The target is an ArnR1-like winged helix-turn-helix domain-containing protein from Thermoplasmata.

Target sequence: MEEGFIISNKIRKAVFIEIASGEKSLSRMIKKHHLIEQAAKNAIEELKEHGLIEEKEDGYVLTELGKKIYGKLKGSETL

Starting nanobody, numbered sequentially along the chain: EVQLVESGGGLVQPGRSLTLSCAASGFSIRFDTSGWYRQAPGKQRELVAAILLELTKYADSVKGRFTISRDNAKNSIYLQMNSLRPEDTALYYCAIQDYGGYDGKPGPSKIYWGQGTQVTVSS

The two are predicted to dock like this:
Amino acid sequence: MEEGFIISNKIRKAVFIEIASGEKSLSRMIKKHHLIEQAAKNAIEELKEHGLIEEKEDGYVLTELGKKIYGKLKGSETL
Amino acid sequence: EVQLVESGGGLVQPGRSLTLSCAASGFSIRFDTSGWYRQAPGKQRELVAAILLELTKYADSVKGRFTISRDNAKNSIYLQMNSLRPEDTALYYCAIQDYGGYDGKPGPSKIYWGQGTQVTVSS
């Protein structure tokens, strides 16, 4: 369920994986991937609402649920 | 239309290196999983390496010897193959999984395959 939620939207997928890889700054994610700012903000809010990420003092990190789902994505066949 | 063009295969001696390339056209590879697969005679096709954004995955048999990379500006993926062995002999395929949409709408789910490039490692 949460895996499908992440991968079904390309911007949500990119933001989630960037955060999982250690990127804390939404502005750097937007610049790196040429994202529309509002689309990136929407992805953040959706990921927070689903309990996959949380905001810390210095940016975004995965929750424990987010870490679990990321592990499943890493372990799956990509095709 | 989407096209994937592999290149870089050939006949090499054990211990040598090759770099495979896959140029994609008609489709941006930035947000989708790209990968290399191989099929040796009498064997099933197997995943060699995959890349999605910062995430990479390798078959155990190639870990430490092969490196997948991506160049978004050239819309291309690469496979650096070092310390080649006879068991690496296979037809190597580039693949890209187009999955998901934008703005919350589901997109199509398709897998694009190249025609393959032969790698033969032999004395």
């Amino acid at each position: 369920m949460e895996e499908g939620f992440i991968i079904s939207n390309k911007i949500r997928k990119a933001v989630f994986i960037e955060i999982a890889s250690g990127e804390k700054s939404l502005s750097r994610m937007i610049k790196k991937h040429h994202l529309i700012e509002q689309a990136a903000k929407n992805a953040i809010e959706e990921l927070k609402e689903h309990g996959l990420i949380e905001e810390k003092e210095d940016g975004y990190v995965l929750t424990e649920l987010g870490k679990k789902i990321y592990g499943k994505l890493k372990g799956s066949e990509t095709l | 239309e989407v096209q994937l063009v592999e290149s870089g295969g050939g006949l090499v001696q054990p211990g040598r290196s090759l770099t495979l390339s896959c140029a994609a056209s008609g489709f941006s590879i930035r947000f989708d999983t790209s990968g290399w697969y191989r099929q040796a005679p009498g064997k099933q096709r197997e995943l060699v390496a995959a890349i999605l954004l910062e995430l990479t995955k390798y078959a155990d048999s190639v870990k430490g010897r092969f490196t997948i990379s991506r160049d978004n500006a050239k819309n291309s993926i690469y496979l650096q193959m070092n310390s080649l062995r006879p068991e690496d002999t296979a037809l190597y395929y580039c693949a890209i999984q187009d999955y998901g949409g934008y703005d919350g709408k589901p997109g199509p789910s398709k897998i694009y395959w190249g025609q393959g490039t032969q790698v033969t490692v032999s004395s």

All structures and shifts in binding described here were computed, and none was confirmed by measurement.

## Candidate 1: Thr33 to Arg

The first change put a long, positively charged arginine in place of the binder's Thr33, a CDR1 residue that rested against the target's Thr78. With this change, the nanobody was predicted to bind less strongly. It had no reliable pose, so crowding near Thr78 is only a possible reason. The starting design remained the parent, the best design so far and the basis for the next change.

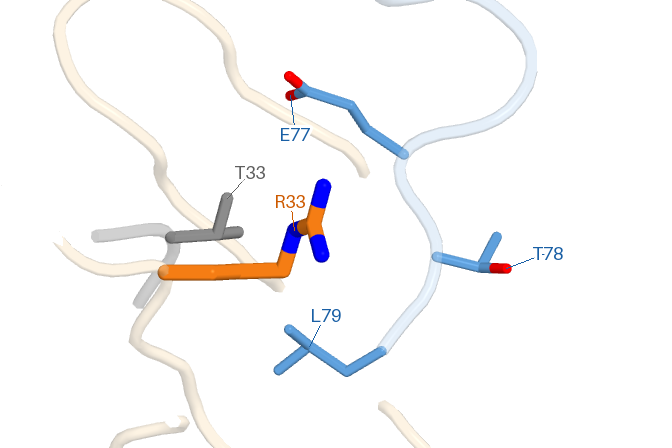
Thr33 to Arg near target Glu77, Thr78 and Leu79, with the old side chain in gray, the new one in orange and target residues in blue. These views use one predicted model apiece and draw its polar contacts as dashes; a bond that most other predictions lack is treated as absent in the text.

## Candidate 2: Gly101 to Thr

Gly101, in CDR3, formed backbone-to-backbone hydrogen bonds with target Ser8 and Lys10. Changing it to threonine was expected to improve binding, and this candidate became the parent.

Thr101 kept the same bonds, and its branched side chain may have steadied the loop. Elsewhere, target Leu79 moved from the binder's Tyr37 and Gln97 to its Leu52 and Lys57, while binder Glu54 lost touch with target Ser21.

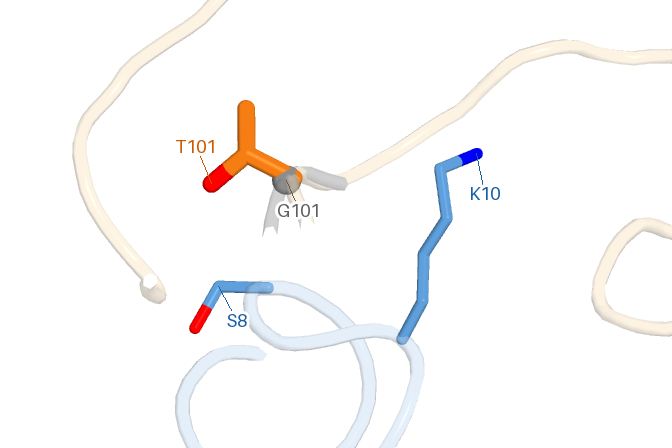
Gly101 to Thr beside target Ser8 and Lys10.

## Candidate 3: Arg30 to Glu

In CDR1, Arg30 hydrogen-bonded to the backbone of target Lys32 and lay against His33. Reversing its charge with glutamate made the binder far inferior to the parent in predicted binding, and the change was dropped.

No dependable pose emerged. Glutamate cannot donate a hydrogen bond as arginine does, and in this parent perhaps nothing made up for that.

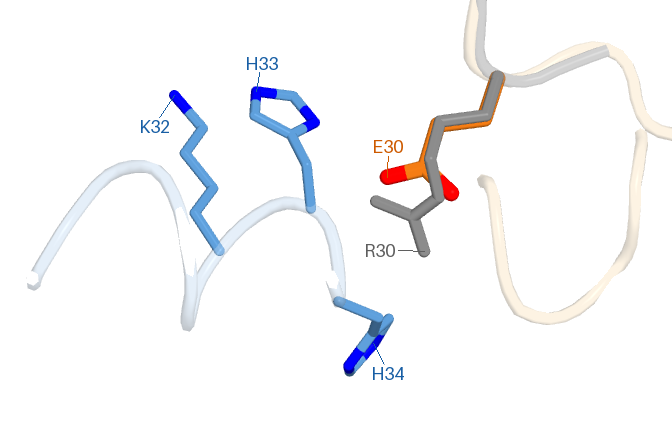
Arg30 to Glu, laid onto the parent's pose, with target Lys32, His33 and His34.

## Candidate 4: Gln97 to His

Gln97, in CDR3, only grazed target Thr78. In the histidine variant, modelled recognition of the target was much poorer, so the parent stayed. The complex could not be modelled with confidence, and glutamine's faint contact does not explain so large a loss in this background.

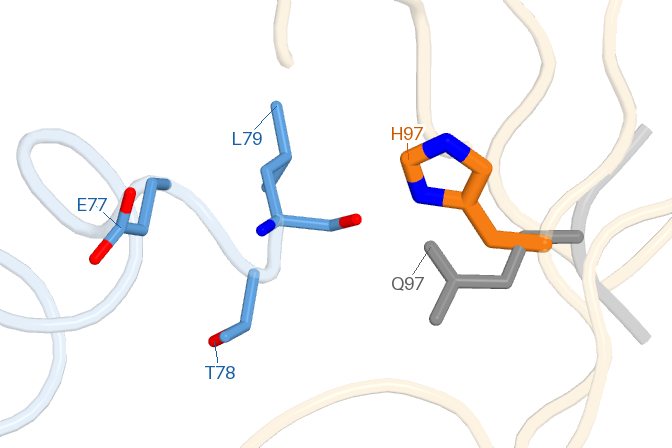
Gln97 to His near target Glu77, Thr78 and Leu79.

## Candidate 5: Leu55 to Phe

Leu55, in CDR2, nestled among target Tyr70, Lys74 and Leu79. With phenylalanine there, the nanobody was predicted to bind far less strongly, and leucine was kept. The variant's placement was uncertain. Both side chains are hydrophobic, so the ring's size and flat shape may have been the difficulty.

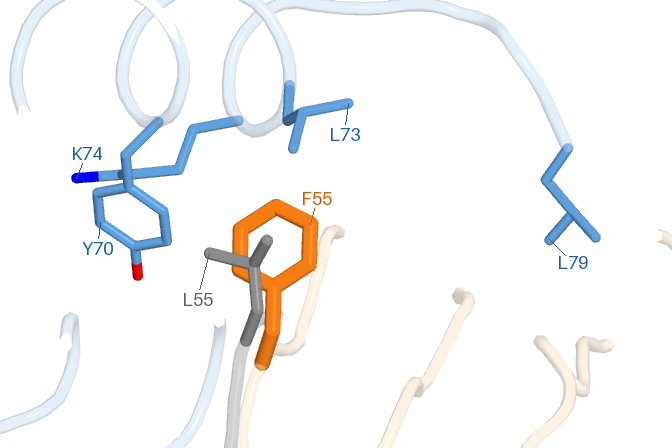
Leu55 to Phe among target Tyr70, Leu73, Lys74 and Leu79.

## Candidate 6: Arg30 to Glu, Glu54 to Gln, Tyr99 to Thr

This candidate altered each CDR. Arg30 contacted target Lys32 and His33. Glu54, in CDR2, formed a salt bridge with target Lys32 but sat near the like-charged Glu18. Tyr99, in CDR3, leaned on target Ile7 and bonded to Lys10 through its backbone. Together the changes were expected to improve binding, and all three entered the parent.

Glu30 now hydrogen-bonded to target His33, and Gln54 to Glu18. Thr99 kept tyrosine's contacts and added a backbone bond to target Lys13, while the binder's Gly100 gained one to Lys10. Turning a repulsion into a hydrogen bond at position 54 plausibly helped, though no single change can take the credit. Arg30 to Glu had fared badly alone, so its effect apparently depended on its companions or was outweighed by them.

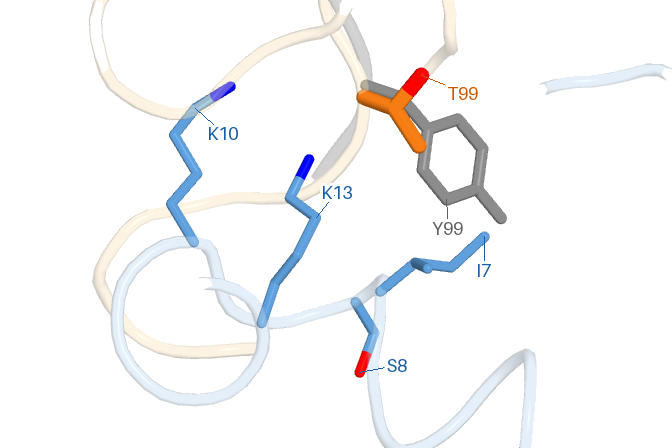
Tyr99 to Thr with target Ile7, Ser8, Lys10 and Lys13.

## Candidate 7: Phe31 to Pro

Phe31, in CDR1, sat against target Lys10, Ile11, Ala14, His33 and Leu35, with its backbone bonded to Lys13. In the proline variant, computed recognition was far poorer, and the parent was retained. There was no trustworthy pose to inspect, but proline would remove the broad aromatic surface and could distort the backbone too.

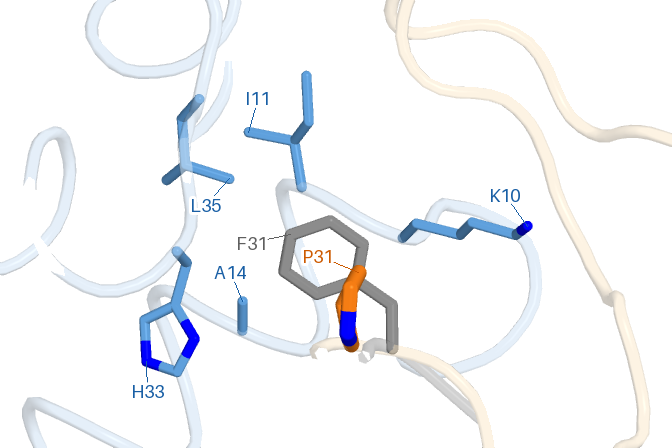
Phe31 to Pro amid target Lys10, Ile11, Ala14, His33 and Leu35.

## Candidate 8: Gly100 to Ala

The backbone of Gly100, in CDR3, hydrogen-bonded to target Lys10. Alanine added a methyl group, and modelled recognition was much poorer, so glycine stayed.

The pose was unresolved. Glycine fits tight spaces and adopts backbone angles that other residues resist, and the loop may need either property here.

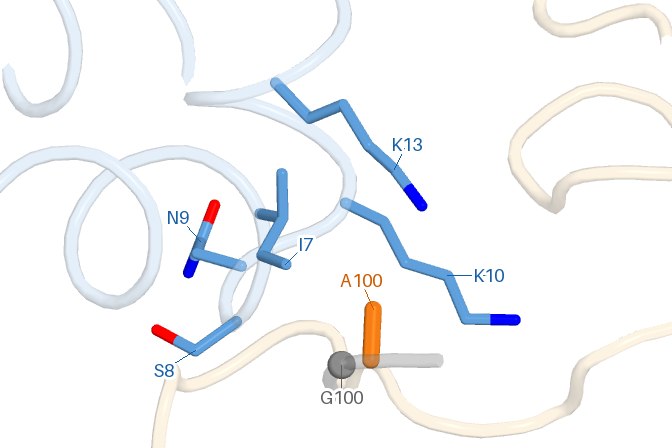
Gly100 to Ala beside target Ile7, Ser8, Asn9, Lys10 and Lys13.

## Candidate 9: Phe27 to Ser, Glu30 to Asp, Gly104 to Ala

In CDR1, Phe27 brushed target Lys10 and Glu30 hydrogen-bonded to His33. In CDR3, Gly104 lightly touched target Ser8 and Asn9. With all three replaced, the nanobody was predicted to bind far less strongly, and the set was discarded.

Ser27 and Asp30 made no lasting target contact, and Ala104 only skimmed Asn9. Binder Asp32 lost its salt bridge to target Lys13, and Gly100 its bond to Lys10. Target Leu79 shifted from the binder's Leu55 to Tyr37 and Gln97. Such scattered effects suggest that the loops had settled differently.

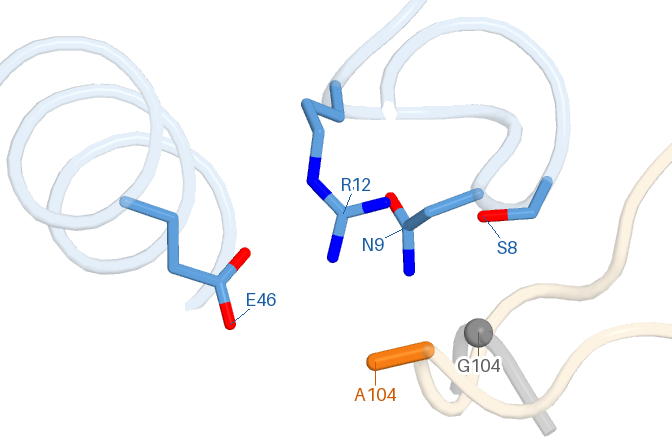
Gly104 to Ala with target Ser8, Asn9, Arg12 and Glu46.

## Candidate 10: Phe31 to Tyr

This change added a hydroxyl to the Phe31 ring, which touched target Lys10, Ile11, Ala14, His33 and Leu35. It was expected to weaken binding and was not kept.

Tyr31 preserved those contacts and added a hydrogen bond to the backbone of target His33, while binder Gln54 switched partners from Glu18 to Ser21. The new bond may not have repaid the cost of putting a polar group into a largely nonpolar patch.

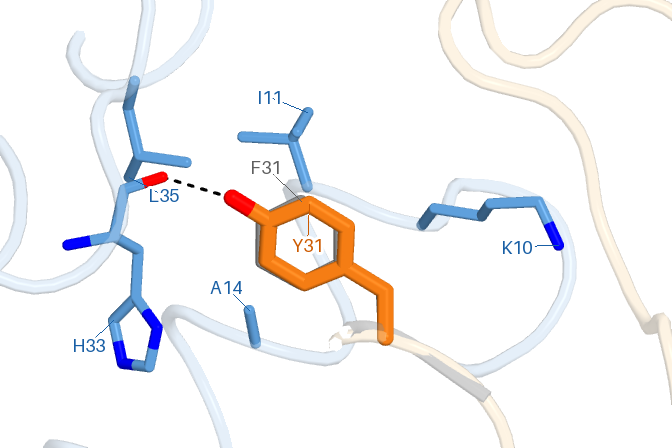
Phe31 to Tyr amid target Lys10, Ile11, Ala14, His33 and Leu35.

## Candidate 11: Asp32 to Gly

Asp32, in CDR1, formed salt bridges with target Lys10 and Lys13. For predicted binding, glycine left the candidate far behind the parent, which stayed in place. No reliable pose was found. Removing the carboxylate probably deprived both lysines of a charge partner, and glycine may also have loosened the loop.

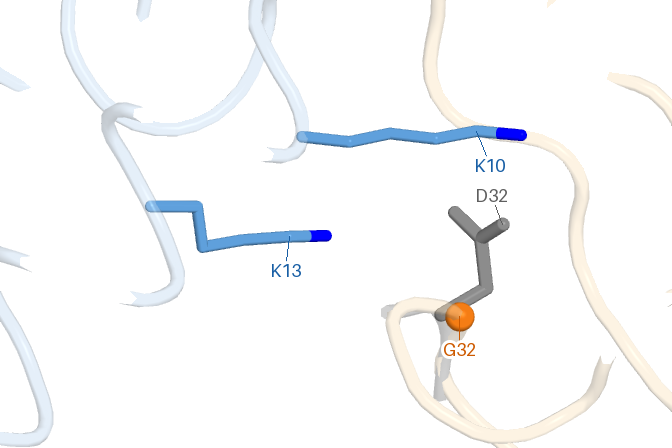
Asp32 to Gly beside target Lys10 and Lys13.

## Candidate 12: Gln97 to His

Gln97 still made only glancing contact with target Thr78, and histidine was tried again, now alongside Glu30, Gln54 and Thr99. In this variant, modelled recognition was better, and it became the parent.

His97 packed against Thr78, and that fuller contact may explain the gain. The contacts do not show why candidate 4 went the other way, but the pair illustrates how much a change can depend on the surrounding sequence.

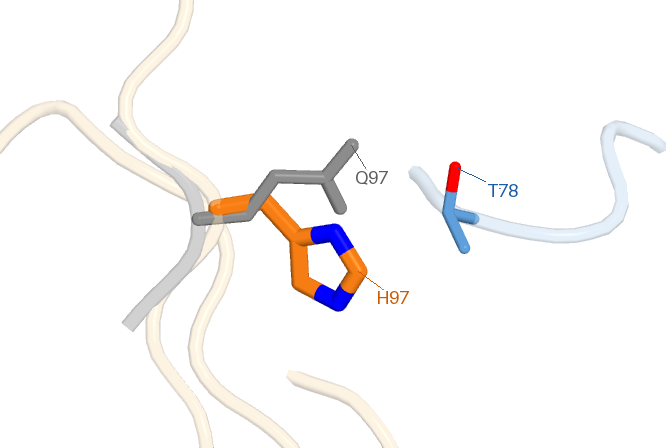
Gln97 to His beside target Thr78.

## Candidate 13: His97 to Lys, Thr99 to Tyr, Thr101 to Gly

Within CDR3, His97 lay against target Thr78, and Thr99 touched Ile7 while its backbone bonded to Lys10 and Lys13. Thr101 paired with the backbone of target Ser8 and Lys10. With these three changed, the nanobody was predicted to bind much less strongly, so the parent stood.

Lys97 bonded to the backbone of target Glu77 and Leu79, and Tyr99 touched Ile7 and Thr78, bonding to the latter's backbone. However, Gly101 had no stable contact, binder Asp32 lost its bridge to Lys10, and CDR1 lost packing against target Ile11 and His33. New bonds to the target's tail seemingly could not replace the network around Lys10.

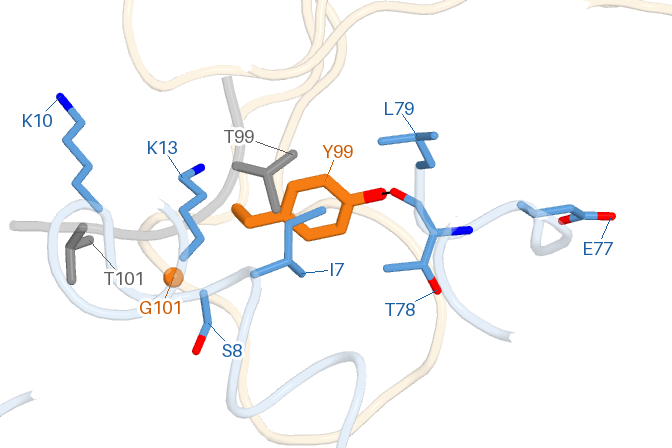
Thr99 to Tyr and Thr101 to Gly with target Ile7, Ser8, Lys10, Lys13 and Glu77 through Leu79.

## Candidate 14: Glu30 to Asp, Ile51 to Trp, Gly100 to Ala

Glu30 bonded to and rested on target His33, Ile51 in CDR2 just reached target Leu79, and the Gly100 backbone bonded to target Lys10. The combination was expected to weaken binding greatly and was set aside.

Its pose was uncertain. Alanine at position 100 had already been costly alone and might account for the loss, though the shorter acid or bulky tryptophan could have contributed.

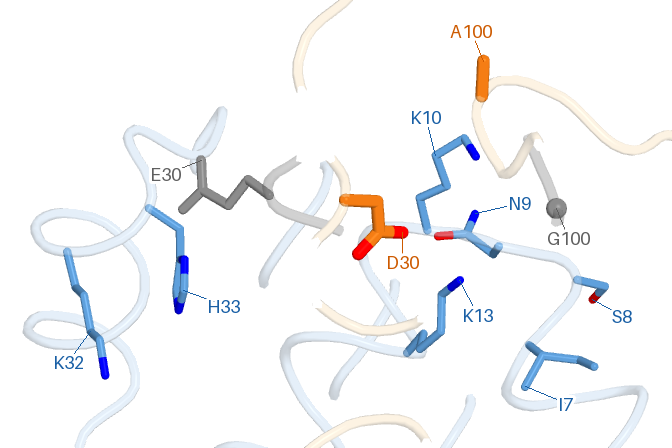
Glu30 to Asp and Gly100 to Ala, laid onto the parent's pose, with target Ile7 through Lys10, Lys13, Lys32 and His33.

## Candidate 15: Glu30 to Ile, Thr101 to His, Tyr102 to Trp

Glu30 engaged target His33, and Thr101 paired with the backbone of Ser8 and Lys10. Its CDR3 neighbor Tyr102 lay across target Lys10 and Ile11, with a backbone bond to Asn9. In computed binding, the three changes made the candidate far inferior to the parent, and none was kept.

No convincing pose resulted. Isoleucine cannot make glutamate's hydrogen bond, and larger rings may have crowded CDR3, but these effects cannot be separated.

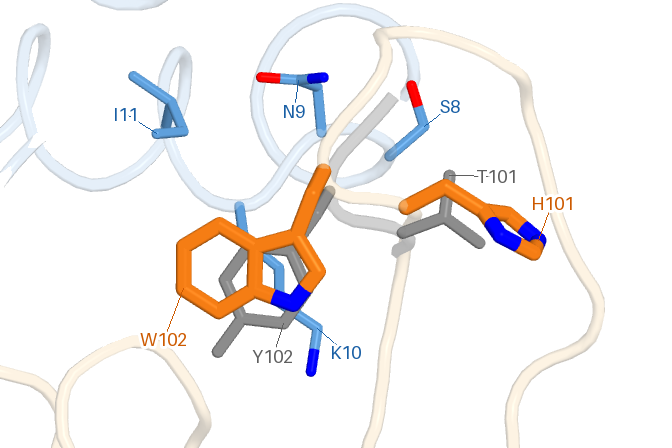
Tyr102 to Trp and Thr101 to His near target Ser8, Asn9, Lys10 and Ile11.

## Candidate 16: Phe31 to His

A smaller, more polar ring replaced Phe31 in its seat against target Lys10, Ile11, Ala14, His33 and Leu35. Predicted recognition was poorer, and phenylalanine stayed.

His31 kept the backbone bond to target Lys13 and added a bond to the His33 backbone, but it packed only against Leu35. Binder Glu30 also moved its hydrogen bond from target His33 to His34. As with tyrosine, an extra polar bond seemed to be worth less than a good nonpolar fit.

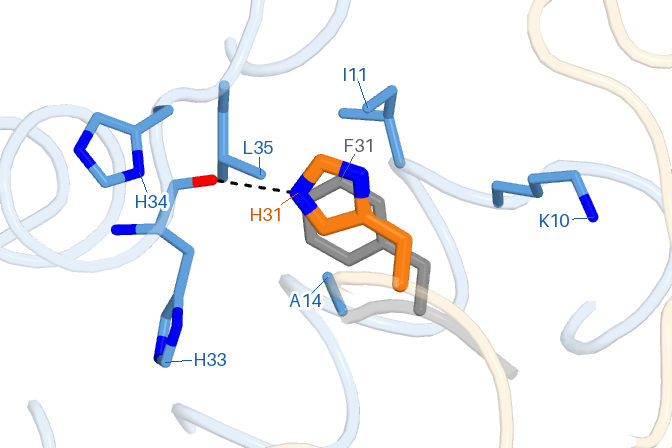
Phe31 to His with target Lys10, Ile11, Ala14, His33, His34 and Leu35.

## Candidate 17: Glu30 to Ser, Thr56 to Tyr, Gly100 to Trp

Glu30 held target His33, Thr56 in CDR2 grazed target Leu79, and Gly100 bonded through its backbone to target Lys10. With these replacements, the nanobody was predicted to bind far less strongly, leaving the parent unchanged.

The variant could not be placed reliably. Tryptophan is a likely suspect at a position where even alanine fared badly, although it was not tested alone.

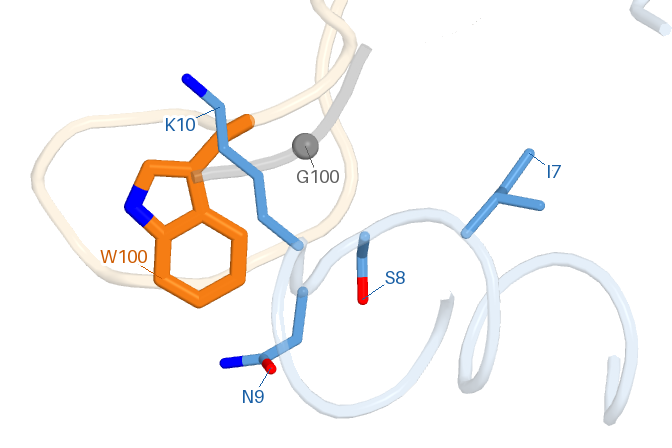
Gly100 to Trp beside target Ile7, Ser8, Asn9 and Lys10.

## The resulting design

Candidate 12 was the best overall, with predicted binding far better than that of the starting nanobody. It carried Arg30 to Glu, Glu54 to Gln, Gln97 to His, Tyr99 to Thr and Gly101 to Thr.

Final sequence: EVQLVESGGGLVQPGRSLTLSCAASGFSIEFDTSGWYRQAPGKQRELVAAILLQLTKYADSVKGRFTISRDNAKNSIYLQMNSLRPEDTALYYCAIHDTGTYDGKPGPSKIYWGQGTQVTVSS

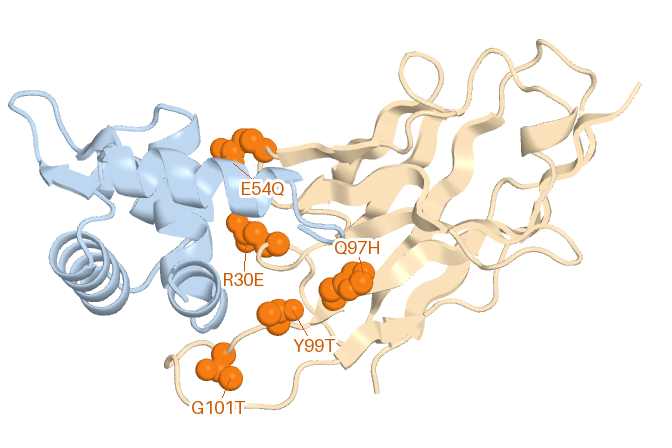
The whole final complex, with the target in pale blue, the binder in pale orange and side chains that differ from the start as orange spheres.

## What this target wants from a binder

The predictions favored a binder built around the target's Lys10 and Lys13. Binder Asp32 paired with both, and Asp98 with Lys10, while the CDR3 backbone from positions 99 to 102 hydrogen-bonded to the same stretch. That loop did best with glycine at 100 between threonines at 99 and 101. At binder position 31, the nonpolar phenylalanine ring was preferred to tyrosine, histidine and especially proline.

In CDR2, Leu52 and Leu53 covered the target helix around Ile17, and Leu55 suited the surface by target Tyr70, Lys74 and Leu79 better than phenylalanine did. Neutral Gln54 opposite target Glu18 and Glu30 beside target His33 were favored as part of a set with Thr99. His97 against target Thr78 helped only once that set was present.

The predictions argued against removing the binder's acid at 32, adding a side chain at 100, placing arginine at 33, or gaining contacts with the target's tail at the expense of those around its Lys10.